# Mutating a nanobody against a Halobacteriales Hsp20 protein

The starting design is a 118-residue nanobody (VHH), modelled with its CDR2 along a strand of the target and its CDR3 against a short helix. The target is an Hsp20/alpha crystallin family protein from Halobacteriales. All structures and outcomes described here are computed, and none has been measured in an experiment.

Target sequence: MTIREIGRSVGSAVLQRVGRAASKVQESKPLPVDLLESDDAYLVVFDAPGATGSDVQVRYAEGAVHVRIDRFRDYYEGFEMLFPGRGLSLDGKADLPTDAVVDANEASATLTEHGTLRVRVPKRAEEKGESDSVSAEA

Starting nanobody: ELQLVESGGGLVQAGGSLTVSCAASGRGFSNYNLGWSRQAPGKERELVAVINTYFMKIYADTVKGRFTISRDNAKNTLYLQMNSLKPEDTAMYYCAAWRPGDPGNKYWGQGTQVTVSG

This is the structural model for those sequences.
């Protein structure tokens, strides 16, 4: 009987349960977020650890930016999972100021290679200033 | 179930522009998140742009401001407009579709080659 087989029969089940509990704790906490404002936009910056663009759902609804990350564990050849402790389904939310007037259809995001998600939500033209037709007038 | 076919690739000079397209066949195109990935020789495939079912767009840093992703659900077509092209953008470009919450199960097209010279 190998050390691997003994580990699987006794310790593996306990470690996996503790790992899944840890994963669930992480999943219950909202993603850290910053909210920023400029003359023409709001910028919402989320931590998006270990996510690729396809793992991320972003939407604007009810005055808030909503983020969902559905990531998965990669396969590592020659390794066995003992402690699946990373959360896989992560959520974040940022309410914009209650008086925000936005052009939600023009919102977009950038996901950096360092795992930062920057969601830009443009203000509507009239909120950009008194010359609300600046681009049309220019 | 969803089949994807890319087109529009070709040779373009640095600084130039090109649009690639992806035609989908099958049911429920509007219910899929869509994306463009690229793979250069000797490199891993990287996702450069995503457009979700709510039309929210997510870009990689390396293409932000130069690339624009869009979708036409009536025509079952995904687009990538590429401007200010650089030699580093040379790659096989692949269209992908996946259901929200299930990014590990993607449908892929066969790819279209984009070559940026100069």
């Amino acid at each position: 009987m190998t050390i691997r087989e003994i580990g699987r029969s006794v310790g593996s089940a306990v470690l996996q349960r503790v790992g899944r509990a840890a994963s669930k704790v992480q999943e219950s906490k909202p993603l850290p977020v910053d909210l920023l404002e400029s003359d023409d936009a709001y910028l919402v910056v989320f931590d998006a650890p270990g996510a690729t663009g396809s793992d991320v759902q972003v939407r604007y609804a009810e005055g808030a930016v909503h983020v969902r990350i559905d990531r998965f564990r990669d396969y590592y050849e020659g390794f066995e999972m003992l402690f699946p402790g990373r959360g896989l389904s992560l959520d974040g939310k940022a309410d914009l100021p209650t008086d925000a007037v936005v052009d939600a259809n023009e919102a977009s995001a950038t996901l950096t290679e360092h795992g930062t998600l920057r969601v830009r939500v443009p203000k509507r033209a009239e909120e950009k200033g008194e010359s609300d037709s600046v681009s049309a007038e220019a | 179930e969803l089949q994807l076919v890319e087109s529009g690739g070709g040779l373009v000079q640095a600084g130039g522009s090109l649009t690639v397209s992806c035609a989908a066949s099958g049911r429920g195109f509007s219910n899929y998140n869509l994306g463009w990935s690229r793979q250069a020789p000797g490199k891993e495939r990287e996702l450069v742009a995503v457009i979700n079912t709510y039309f929210m767009k997510i870009y990689a840093d390396t293409v932000k401001g130069r690339f624009t992703i869009s979708r036409d659900n009536a025509k079952n077509t995904l687009y990538l407009q590429m401007n200010s092209l650089k030699p580093e953008d040379t790659a096989m470009y692949y269209c992908a579709a996946w259901r929200p919450g299930d990014p590990g199960n993607k449908y892929w097209g066969q790819g279209t080659q984009v070559t940026v010279s100069g």

Residues are numbered sequentially along each chain, without an antibody numbering scheme.

In CDR2, the backbones of K57 and Y59 hydrogen-bond to that of target A109, and Y59 also pairs with target L111, much as neighbouring strands do in a sheet. Binder M56 and I58 lie against target V58 and its surroundings, binder N52 bonds to the V58 backbone, and binder Y54 rests on target R59.

From CDR3, W98, P103 and K106 converge on target S54. At the periphery, binder L47 and V50 cover target G53, and binder D61 forms a salt bridge with target R118. Each design is built on the baseline, the best design so far, and compared with it.

## N31D+T53V

With N31D+T53V, predicted binding is essentially unchanged. Neither position 31 in CDR1 nor position 53 in CDR2 keeps a steady contact with the target, before or after mutation. Binder D61 gains a contact with target T110, to no evident benefit, and the starting design remains the baseline.

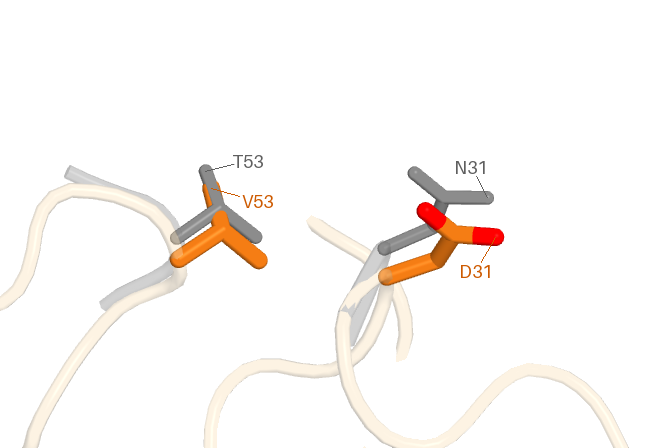
N31D+T53V, with old side chains in gray and new ones in orange; target residues, blue in close-ups, are too distant to appear here. Throughout, dashed lines are the polar contacts of just the one model drawn; a bond that most other predictions lack is treated as absent in the text.

## W98H

W98H is predicted to be severely damaging. The CDR3 tryptophan lies against target S54 and hydrogen-bonds to its backbone, whereas the histidine variant cannot be placed reliably on the target. Histidine can also donate a hydrogen bond, but its smaller ring probably lacks the necessary reach and surface. W98 stays.

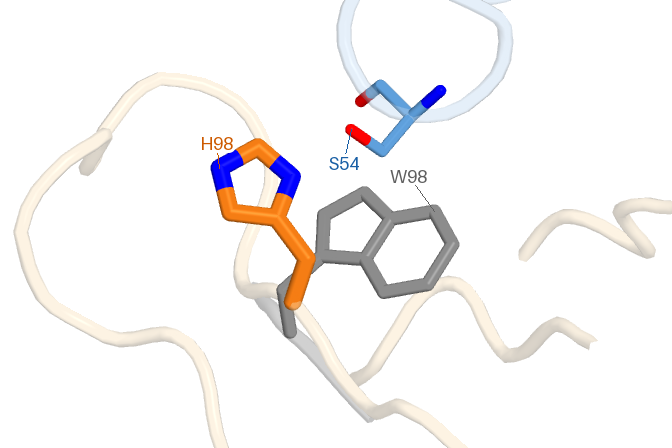
W98H beside target S54.

## P103S

Predicted affinity rises with P103S. The CDR3 proline touches target S54 and D55 but has no hydrogen bond donor. Serine keeps the S54 contact and hydrogen-bonds to D55, suggesting that a small donor suits the space beside this carboxylate. P103S joins the baseline.

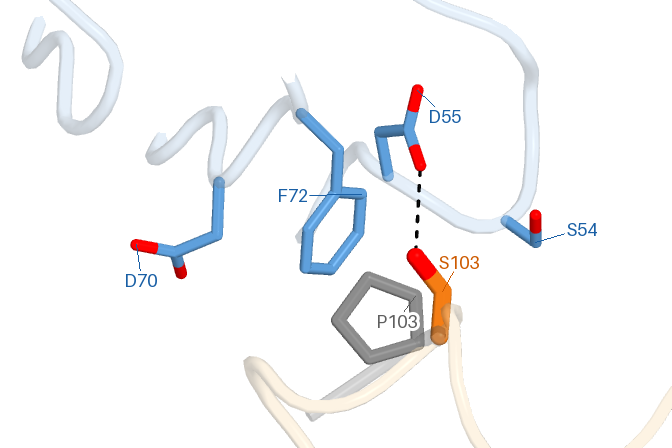
P103S with target S54, D55, D70 and F72.

## K57E+K106R

K57E+K106R sharply reduces predicted binding. Binder E57 retains the backbone bond to target A109, binder R106 still bonds to target S54, and only the contact between binder L47 and target S54 disappears. These contacts hardly explain so large a loss. An added negative charge may be unwelcome on this acidic target, but neither mutation is tested alone, and both are dropped.

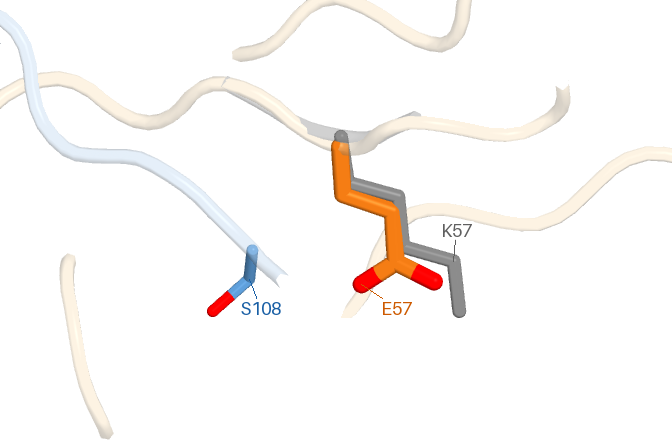
K57E next to target S108.

## Y54I+S103V

Predicted affinity falls steeply with Y54I+S103V. In the baseline, binder Y54 leans on target R59 and binder S103 bonds to target D55. The branched, nonpolar replacements offer neither an aromatic face nor a hydroxyl, and no dependable binding arrangement emerges. Either mutation could be responsible.

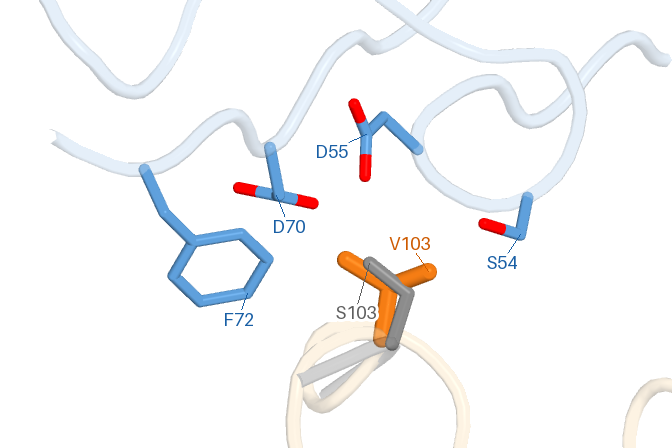
S103V laid onto the earlier design's pose, near target S54, D55, D70 and F72.

## Y54E+S103D

The acidic pair Y54E+S103D is predicted to be highly damaging. The complex is too uncertain for new contacts to be read. Glutamate could in principle pair with target R59, but aspartate replaces the serine's bond to target D55 with a likely repulsion between carboxylates. The baseline stands.

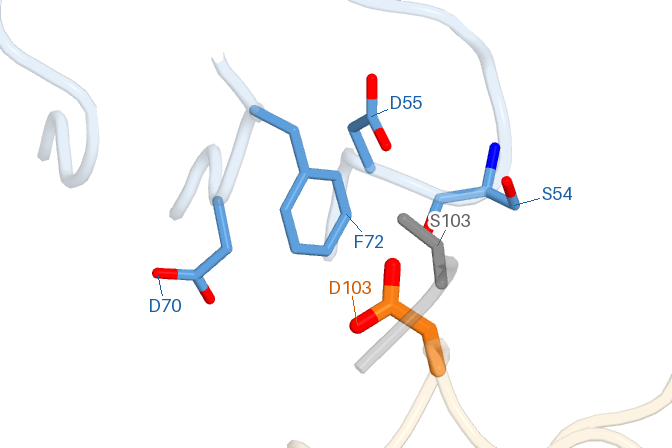
S103D with target S54, D55, D70 and F72.

## Y54R+S103A

For Y54R+S103A, predicted binding is greatly reduced. Binder A103 still touches target S54 but has no hydroxyl for D55. Binder R54 makes no lasting contact, perhaps because target R59 repels it, and binder M56 also loses touch with R59. Both loops give up interactions, so the cause cannot be assigned to one.

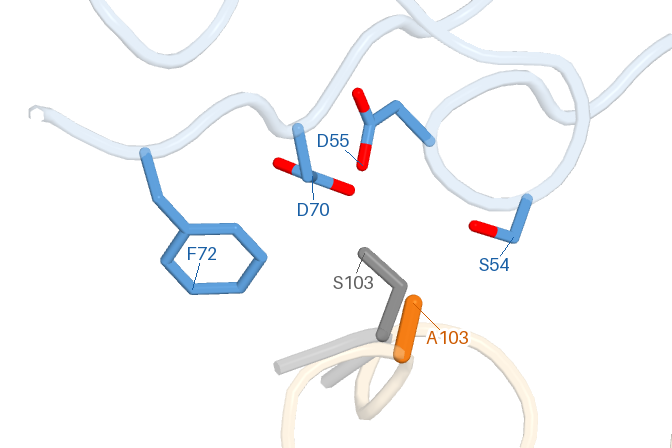
S103A with target S54, D55, D70 and F72.

## Y54F+S103G

Y54F+S103G brings a large fall in predicted affinity, and the nanobody has no reliable placement. Phenylalanine preserves the ring that meets target R59 but lacks its hydroxyl, while glycine removes the side chain that bonds to target D55 and may loosen CDR3. Because the two positions change together, their separate importance remains unresolved. The baseline keeps Y54 and S103.

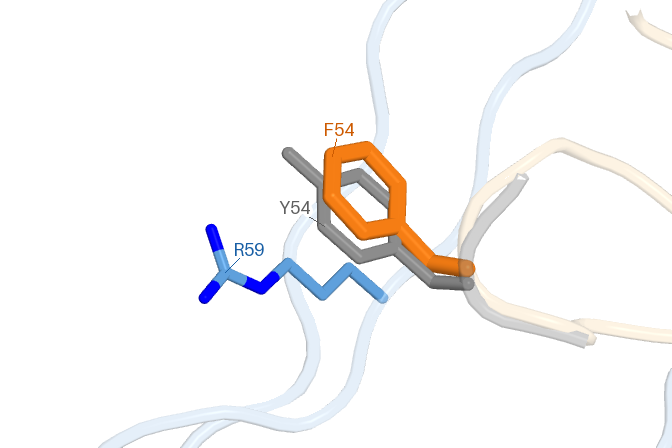
Y54F laid onto the earlier design's pose, beside target R59.

## M56F

M56F is predicted to be tolerated, with no clear gain. The CDR2 methionine contacts target V58, R59, A107 and S108. Phenylalanine gives up R59 and reaches target A109 and V119, while binder I58 loses its contact with target V58. The gains and losses may cancel, and the baseline retains M56.

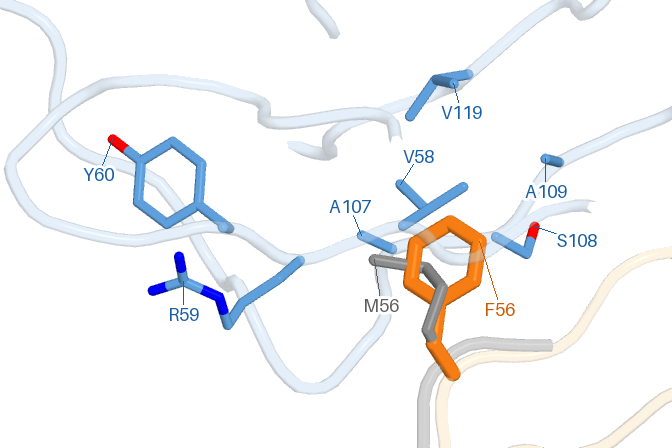
M56F among target V58, R59, A107, S108, A109 and V119.

## M56D+P100N

Predicted binding is much reduced by M56D+P100N, which yields no trustworthy complex. Aspartate puts a short, charged side chain where methionine covers target V58 and A107, and burying a charge there is probably costly. Binder P100 only grazes target Q57, but its rigidity could matter to CDR3. Neither mutation is kept.

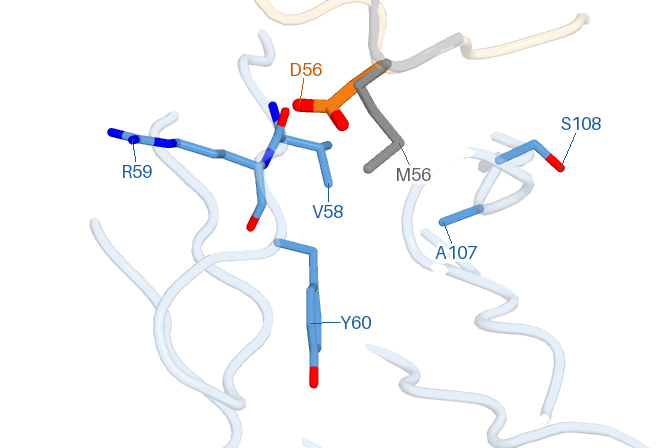
M56D laid onto the earlier design's pose, near target V58, R59, A107 and S108.

## Y59F+G104R

With Y59F+G104R, predicted binding is improved. Binder F59 keeps the backbone bonds to target A109 and L111, which do not involve the tyrosine hydroxyl. In CDR3, G104 scarcely reaches target F72, whereas R104 lies against it. Arginine often sits well on aromatic rings, making this a plausible source of the gain, though the pair does not isolate it. Both mutations enter the baseline.

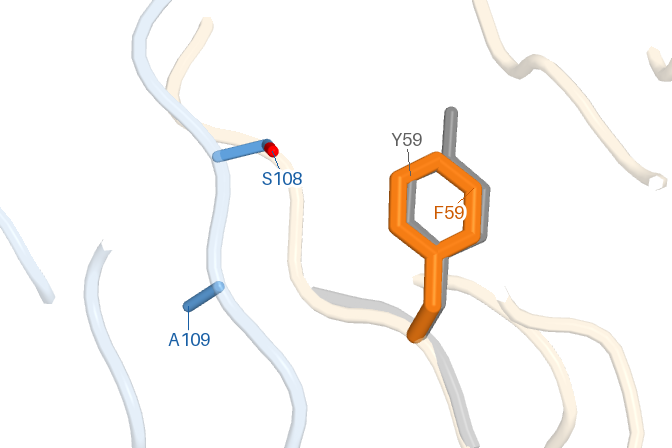
Y59F beside target S108 and A109.

## F59P

Predicted affinity falls with F59P. Proline lacks a backbone NH, and the hydrogen bonds to target A109 and L111 give way to a faint touch on A109 and T110. Binder L47, I58 and D61 also lose contact with target S54, V58 and T112, respectively, suggesting that the strand pairing helps align the wider interface. F59 stays.

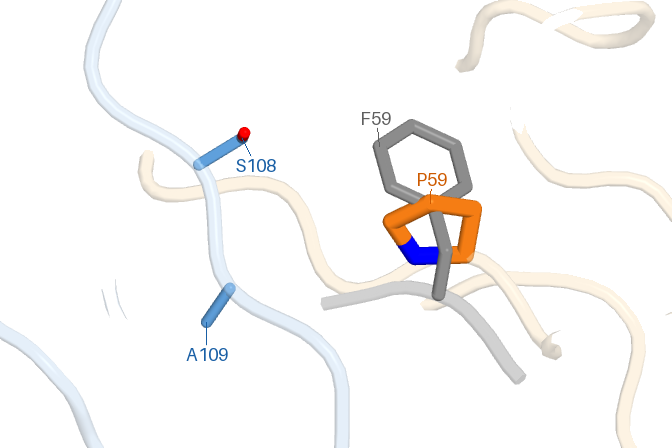
F59P beside target S108 and A109.

## M56V+R104Y

M56V+R104Y is predicted to be damaging. Binder Y104 meets target F72, as arginine does, but binder V56 holds only target V58 and loses R59, A107 and S108. Valine's short reach is the likelier cause, although the tyrosine may contribute. Both mutations are set aside.

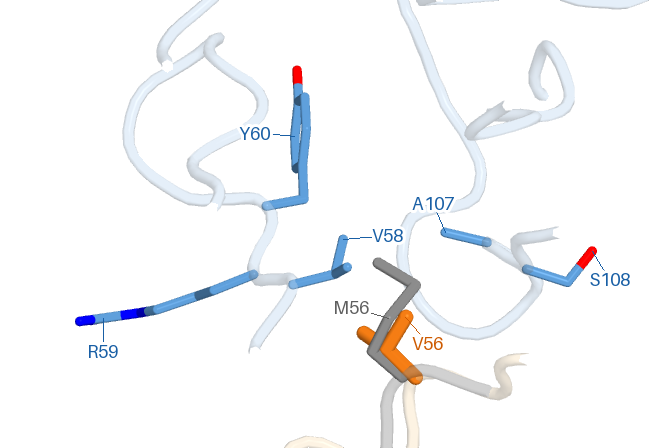
M56V with target V58, R59, A107 and S108.

## M56F+K57P

M56F+K57P is predicted to be advantageous. Binder F56 keeps all of methionine's contacts, including target R59, and adds target V119. Binder P57 gains a contact with target S108 and preserves the backbone bond to A109. That bond presumably uses the binder's carbonyl, which would explain why proline fits here and not at position 59.

Since M56F alone is neutral on an earlier baseline, the gain may come from proline or from the combination. Both mutations are carried forward.

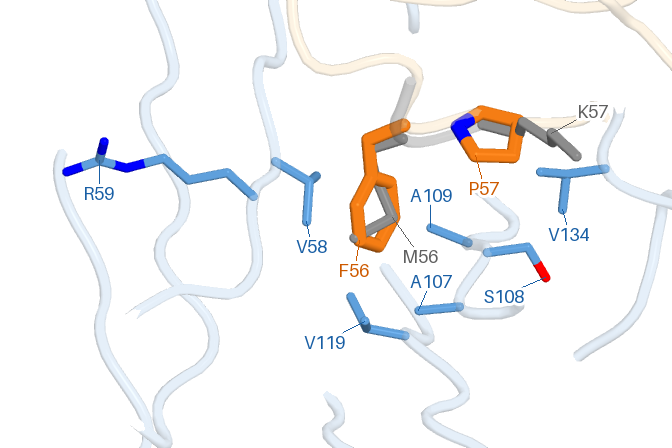
M56F+K57P among target V58, R59, A107, S108, A109 and V119.

## S103Y

S103Y causes a steep drop in predicted affinity. Tyrosine keeps the contact with target S54 and the bond to D55, reaches target D70 and F72, and bonds to the D70 backbone. Elsewhere, however, binder N52 loses its bond to target V58, binder Y54 leaves target R59, and binder L47 leaves target S54, while binder F55 settles onto target Q57, V58 and R59.

The bulky ring appears to shift the whole interface, so richer local contacts can accompany a poorer overall fit. S103 is retained.

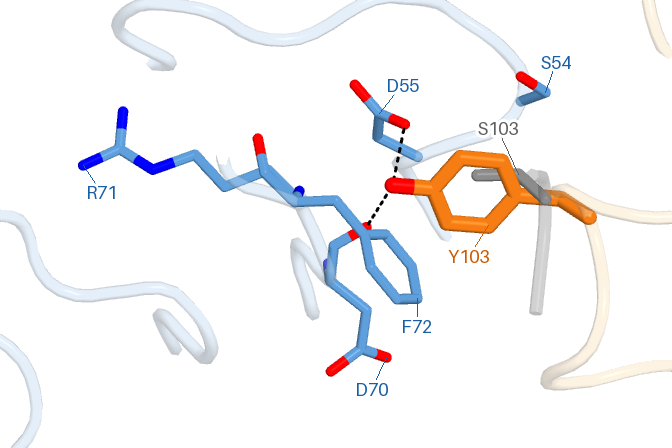
S103Y with target S54, D55, D70, R71 and F72.

## R104K

R104K leaves predicted binding about the same. Lysine rests on target F72 just as arginine does, suggesting that either long, positively charged side chain can serve. The baseline keeps R104.

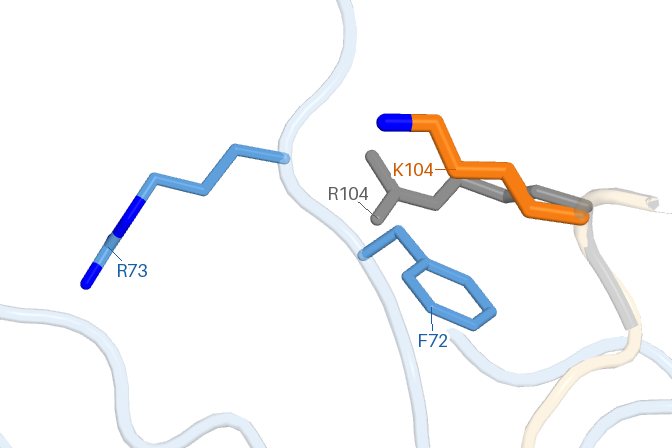
R104K beside target F72 and R73.

## F55G+F56M

The pair F55G+F56M is predicted to be tolerated, without improving on the baseline. Binder position 55 has no stable target contact as either residue. Binder M56 gives up target V119 but still covers V58, R59, A107 and S108, which suggests that the aromatic ring is optional. Neither mutation is adopted.

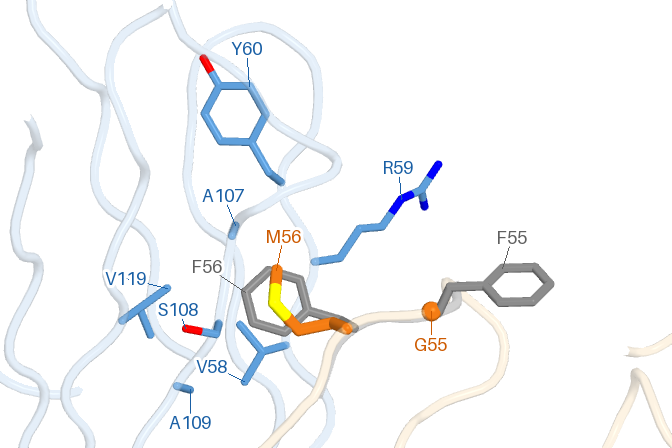
F55G+F56M with target V58, R59, A107, S108, A109 and V119.

## The final design

The best design is M56F+K57P+Y59F+P103S+G104R. Its predicted binding is greatly improved over the start, and its interface is modelled with confidence.

Final sequence: ELQLVESGGGLVQAGGSLTVSCAASGRGFSNYNLGWSRQAPGKERELVAVINTYFFPIFADTVKGRFTISRDNAKNTLYLQMNSLKPEDTAMYYCAAWRPGDSRNKYWGQGTQVTVSG

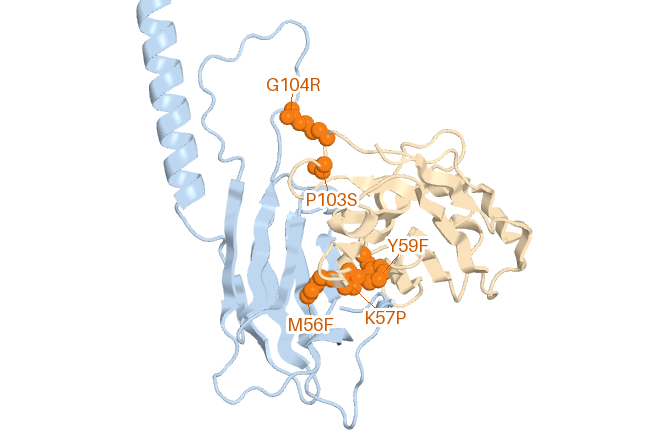
The final complex, with the target in pale blue, the binder in pale orange and side chains that differ from the start as orange spheres.

## What this target wants from a binder

The predictions favor a CDR2 whose backbone pairs with target A109 and L111 through binder positions 57 and 59. Proline fits at 57, while 59 works as tyrosine or phenylalanine. Binder position 56 prefers a large hydrophobic side chain, methionine or phenylalanine, over target V58 and A107. Binder N52, I58 and D61 provide supporting contacts, though no substitutions test them.

In CDR3, the predictions favor tryptophan at 98 against target S54, a small donor such as serine at 103 for target D55, and arginine or lysine at 104 on target F72.

In the binder, they argue against histidine at 98, proline at 59 and tyrosine at 103. With less certainty, because the evidence comes from paired mutations, they also discourage short or acidic residues at 56, K57E with K106R, and replacing Y54 along with S103.